Exposed helices pose a mixed chemical problem: greasy and aromatic side chains lie among acidic ones, and a binder must cover the former without burying unpartnered charges. Here they belong to a ribosome-associated protein, and the binder is an antibody Fv.

Target: MSKKVVKDVLDEMTKEDLVAWIRSHHFSRPKRSEVLYLRWERQSAEVLEEMQKENRALDGVDFKERDRLAVRFNESKDPEEKLRLINLIEPYDKAMSGHIKRSQAIDRKSKKVDALYEQIDVERQKESGRRSA

Starting design: VH: EVQLVESGGGLVKPGGSLKLSCAASGFTFNPDRMSWVRQTPEKRLEWVATISLFGSLKYYPDSVKGRFTISRDNAKNSLYLQMSSLRSEDTAMYYCARNVRSREFPDFFEYWGQGTSVTVSS VL: EIVLTQSPALMAASPGEKVTITCSVSLSVSTNYFFWYQQKSETSPKPWIYGASNLASGVPVRFSGSGSGTSYSLTISSMEAEDAATYYCQQSSNNRFTFGGGTKLEIK

Every effect described comes from a computed assessment of a predicted structure, and nothing is measured. H: and L: mark the binder's heavy and light chains, each numbered sequentially; unprefixed residues are the target's. Each variant is compared with the parent, the best design so far.

Problem: What does H:p.Asn30Thr do in CDR-H1?

Solution: Computed binding holds level, and the parent stays. Asparagine only grazes Glu41, and threonine grazes Trp40 and Glu41, so the position seems peripheral.

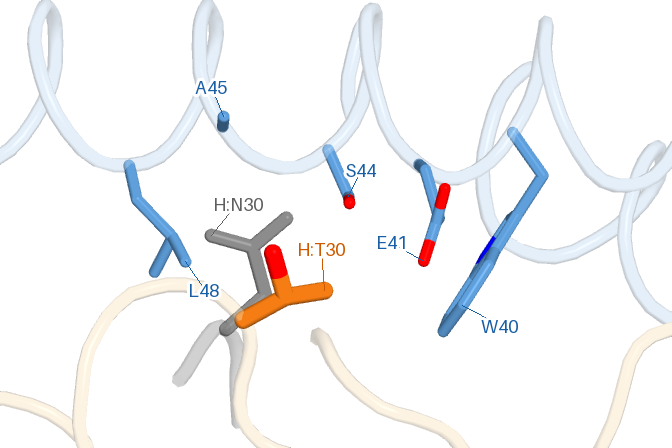
H:p.Asn30Thr near Trp40 and Glu41, with the old side chain gray, the new one orange and target residues blue. Throughout, dashed lines are the polar contacts of just the one model drawn; the text follows the consensus of the predictions, so the two can differ.

Problem: How does H:p.Phe54Leu fare in CDR-H2?

Solution: It is predicted to weaken binding greatly and is dropped. Phenylalanine nestles among Ser44, Val47, Leu48, Met51, Ser110, Val113 and Asp114. Leucine yields no reliable pose, perhaps because it cannot fill this largely nonpolar pocket as a broad ring does.

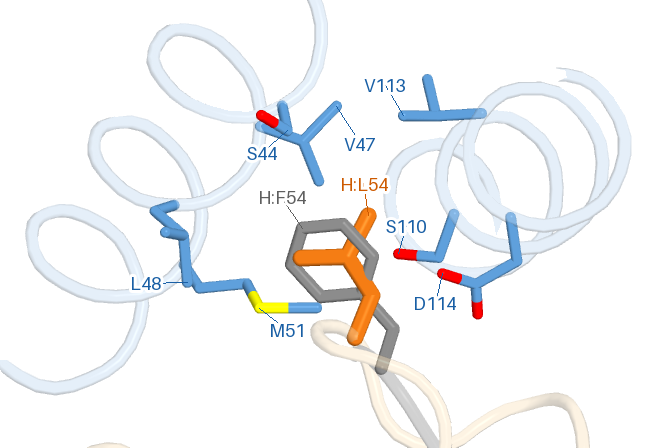
H:p.Phe54Leu amid Val47, Leu48, Met51 and Val113.

Problem: What follows from H:p.Asp32Pro in CDR-H1?

Solution: Computed binding goes up, making this the parent. Aspartate hardly reaches Trp40, whereas proline rests against Trp40 and Tyr117. Its rigid, nonpolar ring probably suits these aromatics better than a charge does. The gain comes despite H:Pro31 leaving Leu48 and H:Arg101 leaving Tyr37.

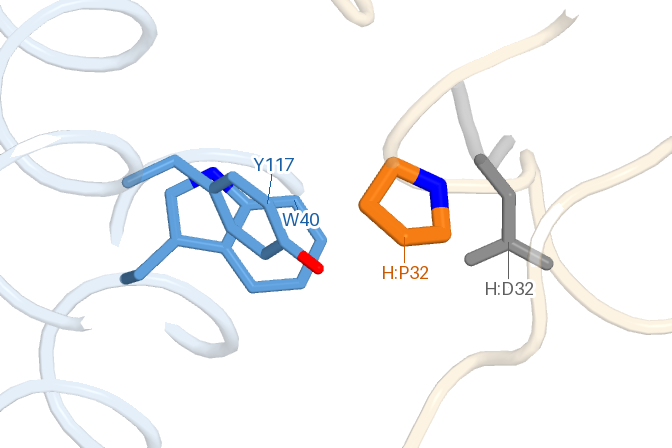
H:p.Asp32Pro beside Trp40 and Tyr117.

Problem: Does H:p.Arg103Asn in CDR-H3 make a difference?

Solution: Predicted binding barely moves, so arginine stays. Asparagine gives up Leu38 but keeps the Tyr37 contact and the backbone hydrogen bond to Arg124, adding another bond to that residue. The losses and gains may cancel.

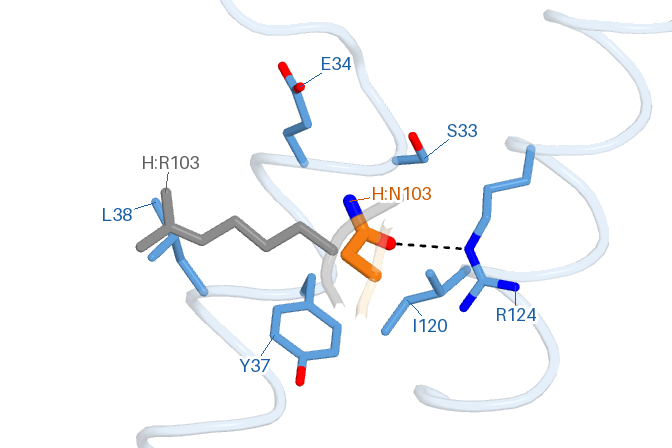
H:p.Arg103Asn with Tyr37, Leu38 and Arg124.

Problem: What happens with H:p.Gly55Leu in CDR-H2?

Solution: Computed binding falls steeply, and glycine is retained. It only brushes Asp114, but with leucine the complex cannot be placed confidently. The loop may need glycine's unusual backbone angles, or lack room for a side chain.

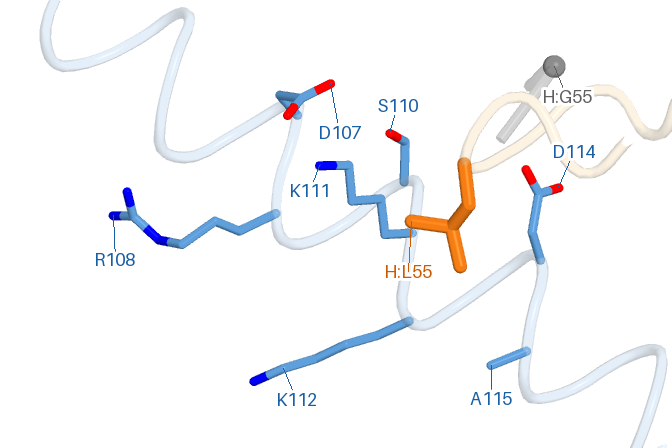
H:p.Gly55Leu laid onto the parent's pose, near Lys111 and Asp114.

Problem: How does H:p.Pro32Leu/H:p.Ser52Asp/L:p.Asn95Gly, spanning CDR-H1, CDR-H2 and CDR-L3, compare?

Solution: The set is predicted to weaken binding severely and is discarded. In the parent, proline touches Trp40 and Tyr117, serine hydrogen-bonds to Asp114, and asparagine to Glu118. No dependable pose remains. Aspartate facing Asp114 could be repelled, but no swap is isolated.

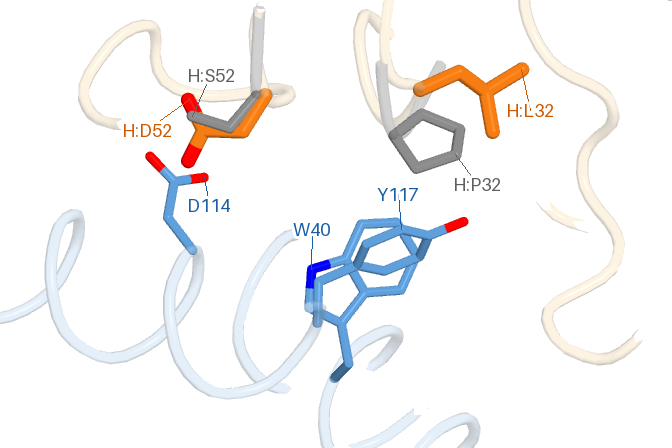
H:p.Pro32Leu/H:p.Ser52Asp laid onto the parent's pose, with Trp40, Asp114 and Tyr117.

Problem: What is the effect of H:p.Phe54Gln in CDR-H2?

Solution: Computed binding goes far down, leaving the parent in place. The model finds no convincing arrangement. A flexible, polar amide is presumably a poor substitute for a ring against Val47, Leu48 and Met51.

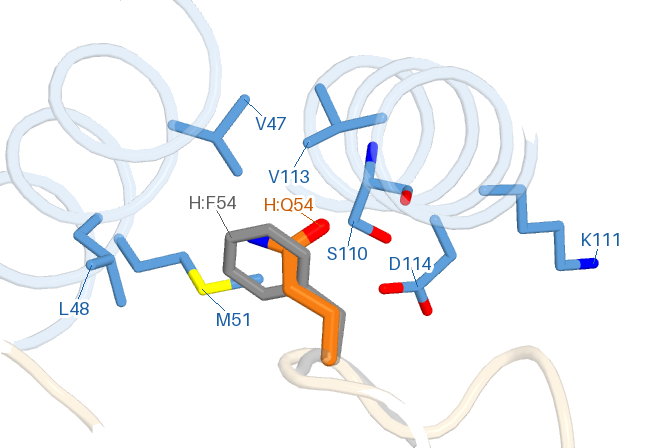
H:p.Phe54Gln laid onto the parent's pose, among Val47, Leu48, Met51 and Val113.

Problem: What comes of H:p.Asn30Ser/H:p.Pro32Asn/H:p.Pro106Gly in CDR-H1 and CDR-H3?

Solution: Predicted binding is much weaker, and none is kept. The parent's H:Asn30 lies against Leu48, H:Pro32 against Trp40 and Tyr117, and H:Pro106 against Arg124. The variant has no trustworthy pose. Removing both prolines may loosen the loops, though the blame cannot be apportioned.

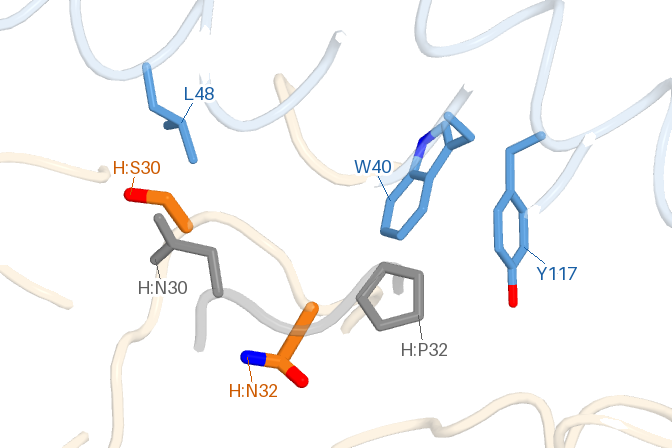
H:p.Asn30Ser/H:p.Pro32Asn laid onto the parent's pose, with Trp40, Leu48 and Tyr117.

Problem: What does L:p.Ser92Lys do in CDR-L3?

Solution: The swap is predicted to strengthen binding and joins the parent. Serine has no lasting target contact, while the longer, positive lysine forms a salt bridge with Asp121, the likely source of the gain. Elsewhere, H:Glu104 no longer crowds the like-charged Glu34, although H:Asn30 loses its packing on Leu48 and H:Ser102 its bond to Tyr37.

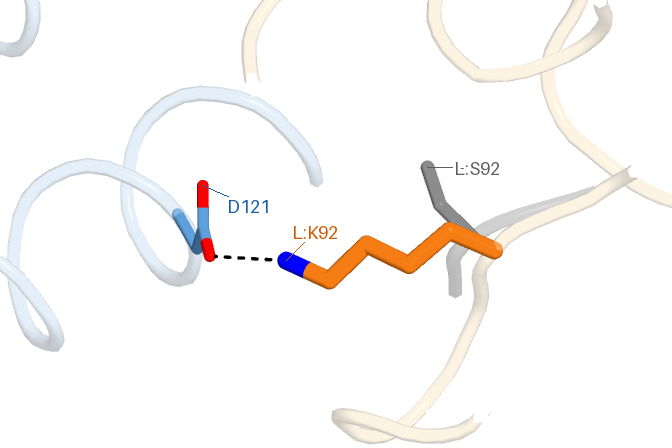
L:p.Ser92Lys beside Asp121.

Problem: How does H:p.Phe54Ile perform in CDR-H2?

Solution: Computed binding drops sharply, so phenylalanine remains. Like leucine, isoleucine leaves the pose uncertain. Being greasy is evidently insufficient in this pocket; the ring's size and flatness probably matter.

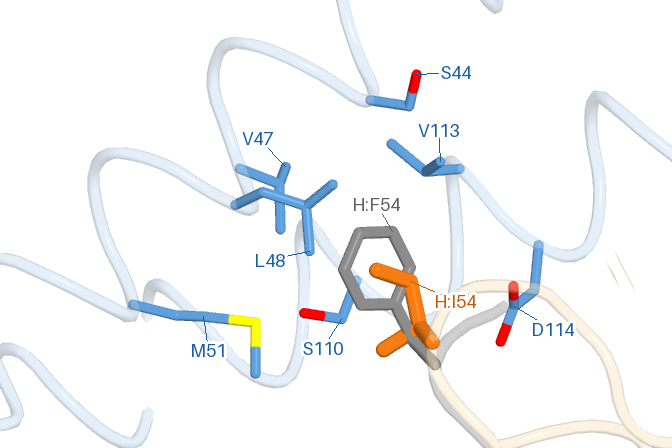
H:p.Phe54Ile amid Val47, Leu48, Met51 and Val113.

Problem: What does H:p.Asn30Thr do in the present parent's CDR-H1?

Solution: Predicted binding is essentially unchanged, and the swap is set aside. Threonine settles against Leu48, which asparagine only skims, but this extra contact apparently adds little.

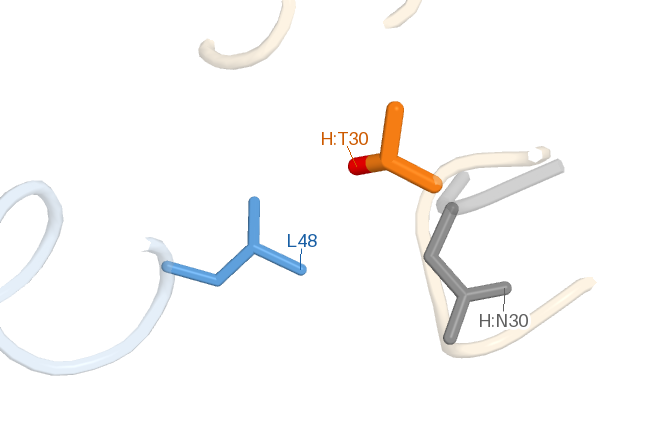
H:p.Asn30Thr next to Leu48.

Problem: How does H:p.Asn30Thr/L:p.Asn32Leu/L:p.Tyr33Trp, in CDR-H1 and CDR-L1, turn out?

Solution: Computed binding goes up, and all three swaps enter the parent. L:Leu32 leans on Arg124, where asparagine merely grazed Arg131. L:Trp33 trades tyrosine's hydrogen bond to Asp121 for packing across Asp121, Arg124 and Gln125. Even polar side chains have carbon stretches that nonpolar groups can cover. H:Thr30 hardly touches Leu48 and was neutral alone, so the light-chain pair probably supplies the gain, in unknown shares.

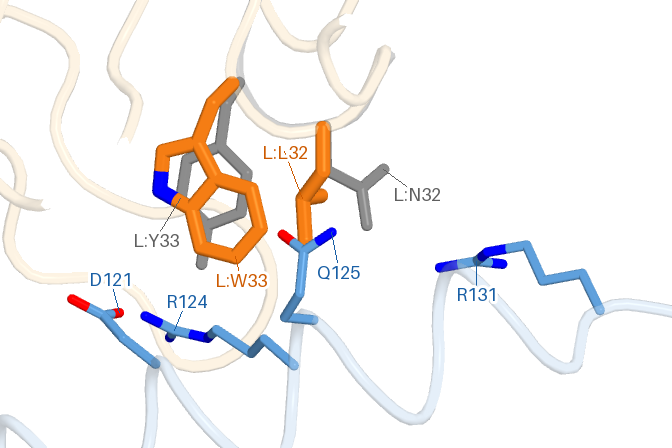
L:p.Asn32Leu/L:p.Tyr33Trp with Asp121, Arg124, Gln125 and Arg131.

Problem: Does L:p.Leu32Ile in CDR-L1 change anything?

Solution: The prediction is about the same, and leucine stays. Isoleucine keeps the Arg124 contact and also reaches Ser128, suggesting that either branched shape serves here.

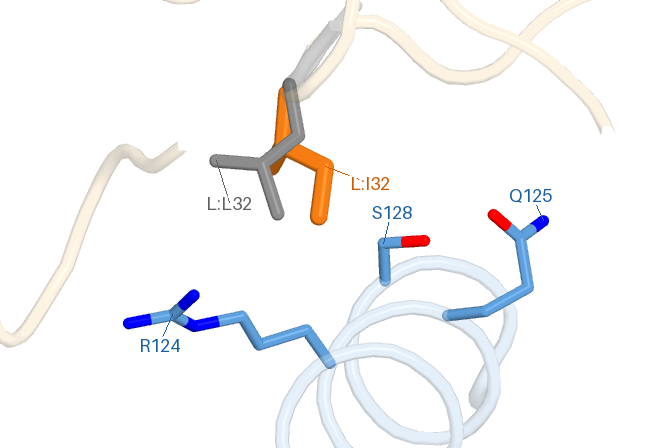
L:p.Leu32Ile near Arg124, Gln125 and Ser128.

Problem: What results from H:p.Arg103Pro in CDR-H3?

Solution: Computed binding is steady, as is the parent. Proline loses arginine's contact with Glu34 but preserves the Tyr37 packing and backbone bond to Arg124. Asparagine kept those too, so arginine's charge appears dispensable.

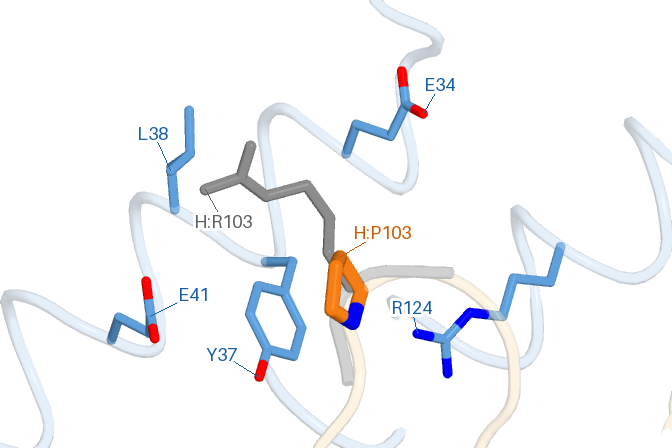
H:p.Arg103Pro with Glu34, Tyr37 and Arg124.

Problem: How does H:p.Pro32Glu/L:p.Trp33Phe/L:p.Lys92Ser, across CDR-H1, CDR-L1 and CDR-L3, fare?

Solution: Together they are predicted to weaken binding markedly, and the parent stands. Glutamate replaces proline's aromatic packing with a hydrogen bond to Tyr117, while phenylalanine keeps tryptophan's partners. Serine forfeits the Asp121 salt bridge, and H:Arg33 loses its own bridge to that residue. Losing proline and lysine plausibly hurts, since each helped when introduced alone, but the effects are entangled here.

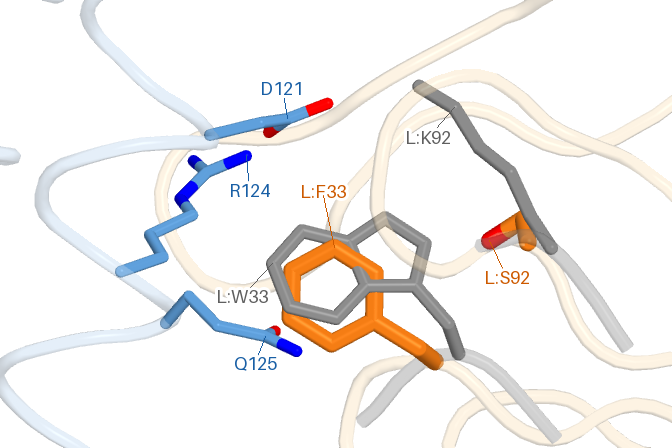
L:p.Trp33Phe/L:p.Lys92Ser with Asp121, Arg124 and Gln125.

Problem: What happens with H:p.Phe54Thr in CDR-H2?

Solution: A large fall in computed binding rules it out. Threonine touches Ser110 and gains a hydrogen bond to Asp114, but no longer reaches Ser44, Val47, Leu48, Met51 or Val113. H:Leu53 picks up Ser44 and Leu48, yet neither this nor the new bond seems to make up for an underfilled pocket.

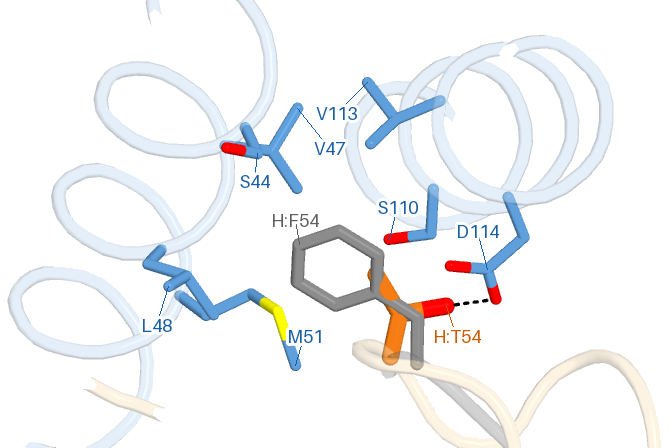
H:p.Phe54Thr with Val47, Met51, Ser110 and Asp114.

Problem: What is the effect of H:p.Ser102Thr/H:p.Glu104Arg/H:p.Phe105Tyr in CDR-H3?

Solution: Computed binding goes down, and the swaps are not kept. Threonine retains serine's backbone bonds to Tyr37 and Arg124. Arginine, like glutamate, skims Arg124 and now also Glu34, while tyrosine makes a backbone bond to Arg124, which phenylalanine only brushed. These contacts do not explain the decline.

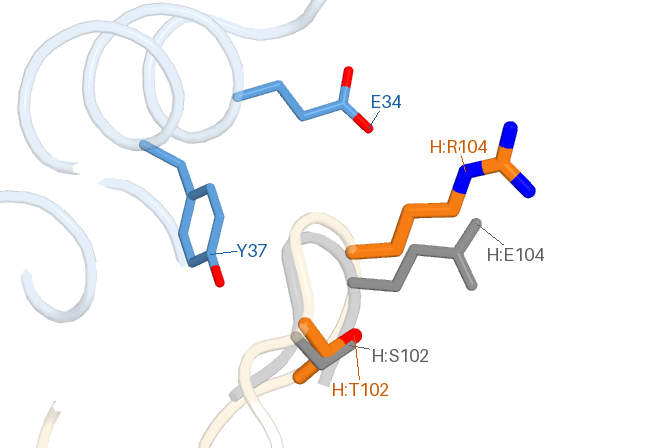
H:p.Ser102Thr/H:p.Glu104Arg near Glu34 and Tyr37.

The best design overall carries H:p.Asn30Thr/H:p.Asp32Pro/L:p.Asn32Leu/L:p.Tyr33Trp/L:p.Ser92Lys. It has a confidently modelled interface and is predicted to bind far more strongly than the start.

Final design: VH: EVQLVESGGGLVKPGGSLKLSCAASGFTFTPPRMSWVRQTPEKRLEWVATISLFGSLKYYPDSVKGRFTISRDNAKNSLYLQMSSLRSEDTAMYYCARNVRSREFPDFFEYWGQGTSVTVSS VL: EIVLTQSPALMAASPGEKVTITCSVSLSVSTLWFFWYQQKSETSPKPWIYGASNLASGVPVRFSGSGSGTSYSLTISSMEAEDAATYYCQQKSNNRFTFGGGTKLEIK

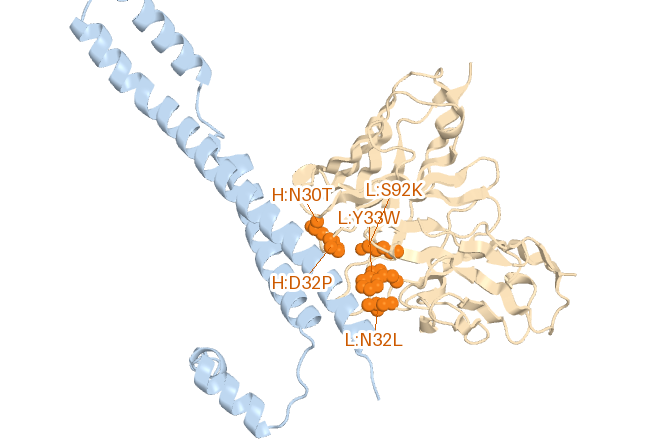
The final complex, with the target pale blue, the binder pale orange and side chains differing from the start as orange spheres.

The predictions favor phenylalanine at H:54, filling the pocket lined by Val47, Leu48, Met51 and Val113, with glycine beside it at H:55. Around this anchor, H:Ser52, H:Ser56 and the loop backbone hydrogen-bond to Asp114. Proline at H:32 suits Trp40 and Tyr117.

They also favor positive partners for the target's acids: L:Lys92 for Asp121, H:Arg33 for Glu118 and Asp121, and H:Arg101 for Glu41. The stretch around Arg124 suits nonpolar cover from L:Trp33 together with leucine or isoleucine at L:32, plus backbone bonds from CDR-H3. H:30 and H:103 are more forgiving.

On these predictions, avoid smaller or polar replacements for H:Phe54, bulk at H:55 and an acid at H:32, and do not assume that an extra hydrogen bond repays lost packing.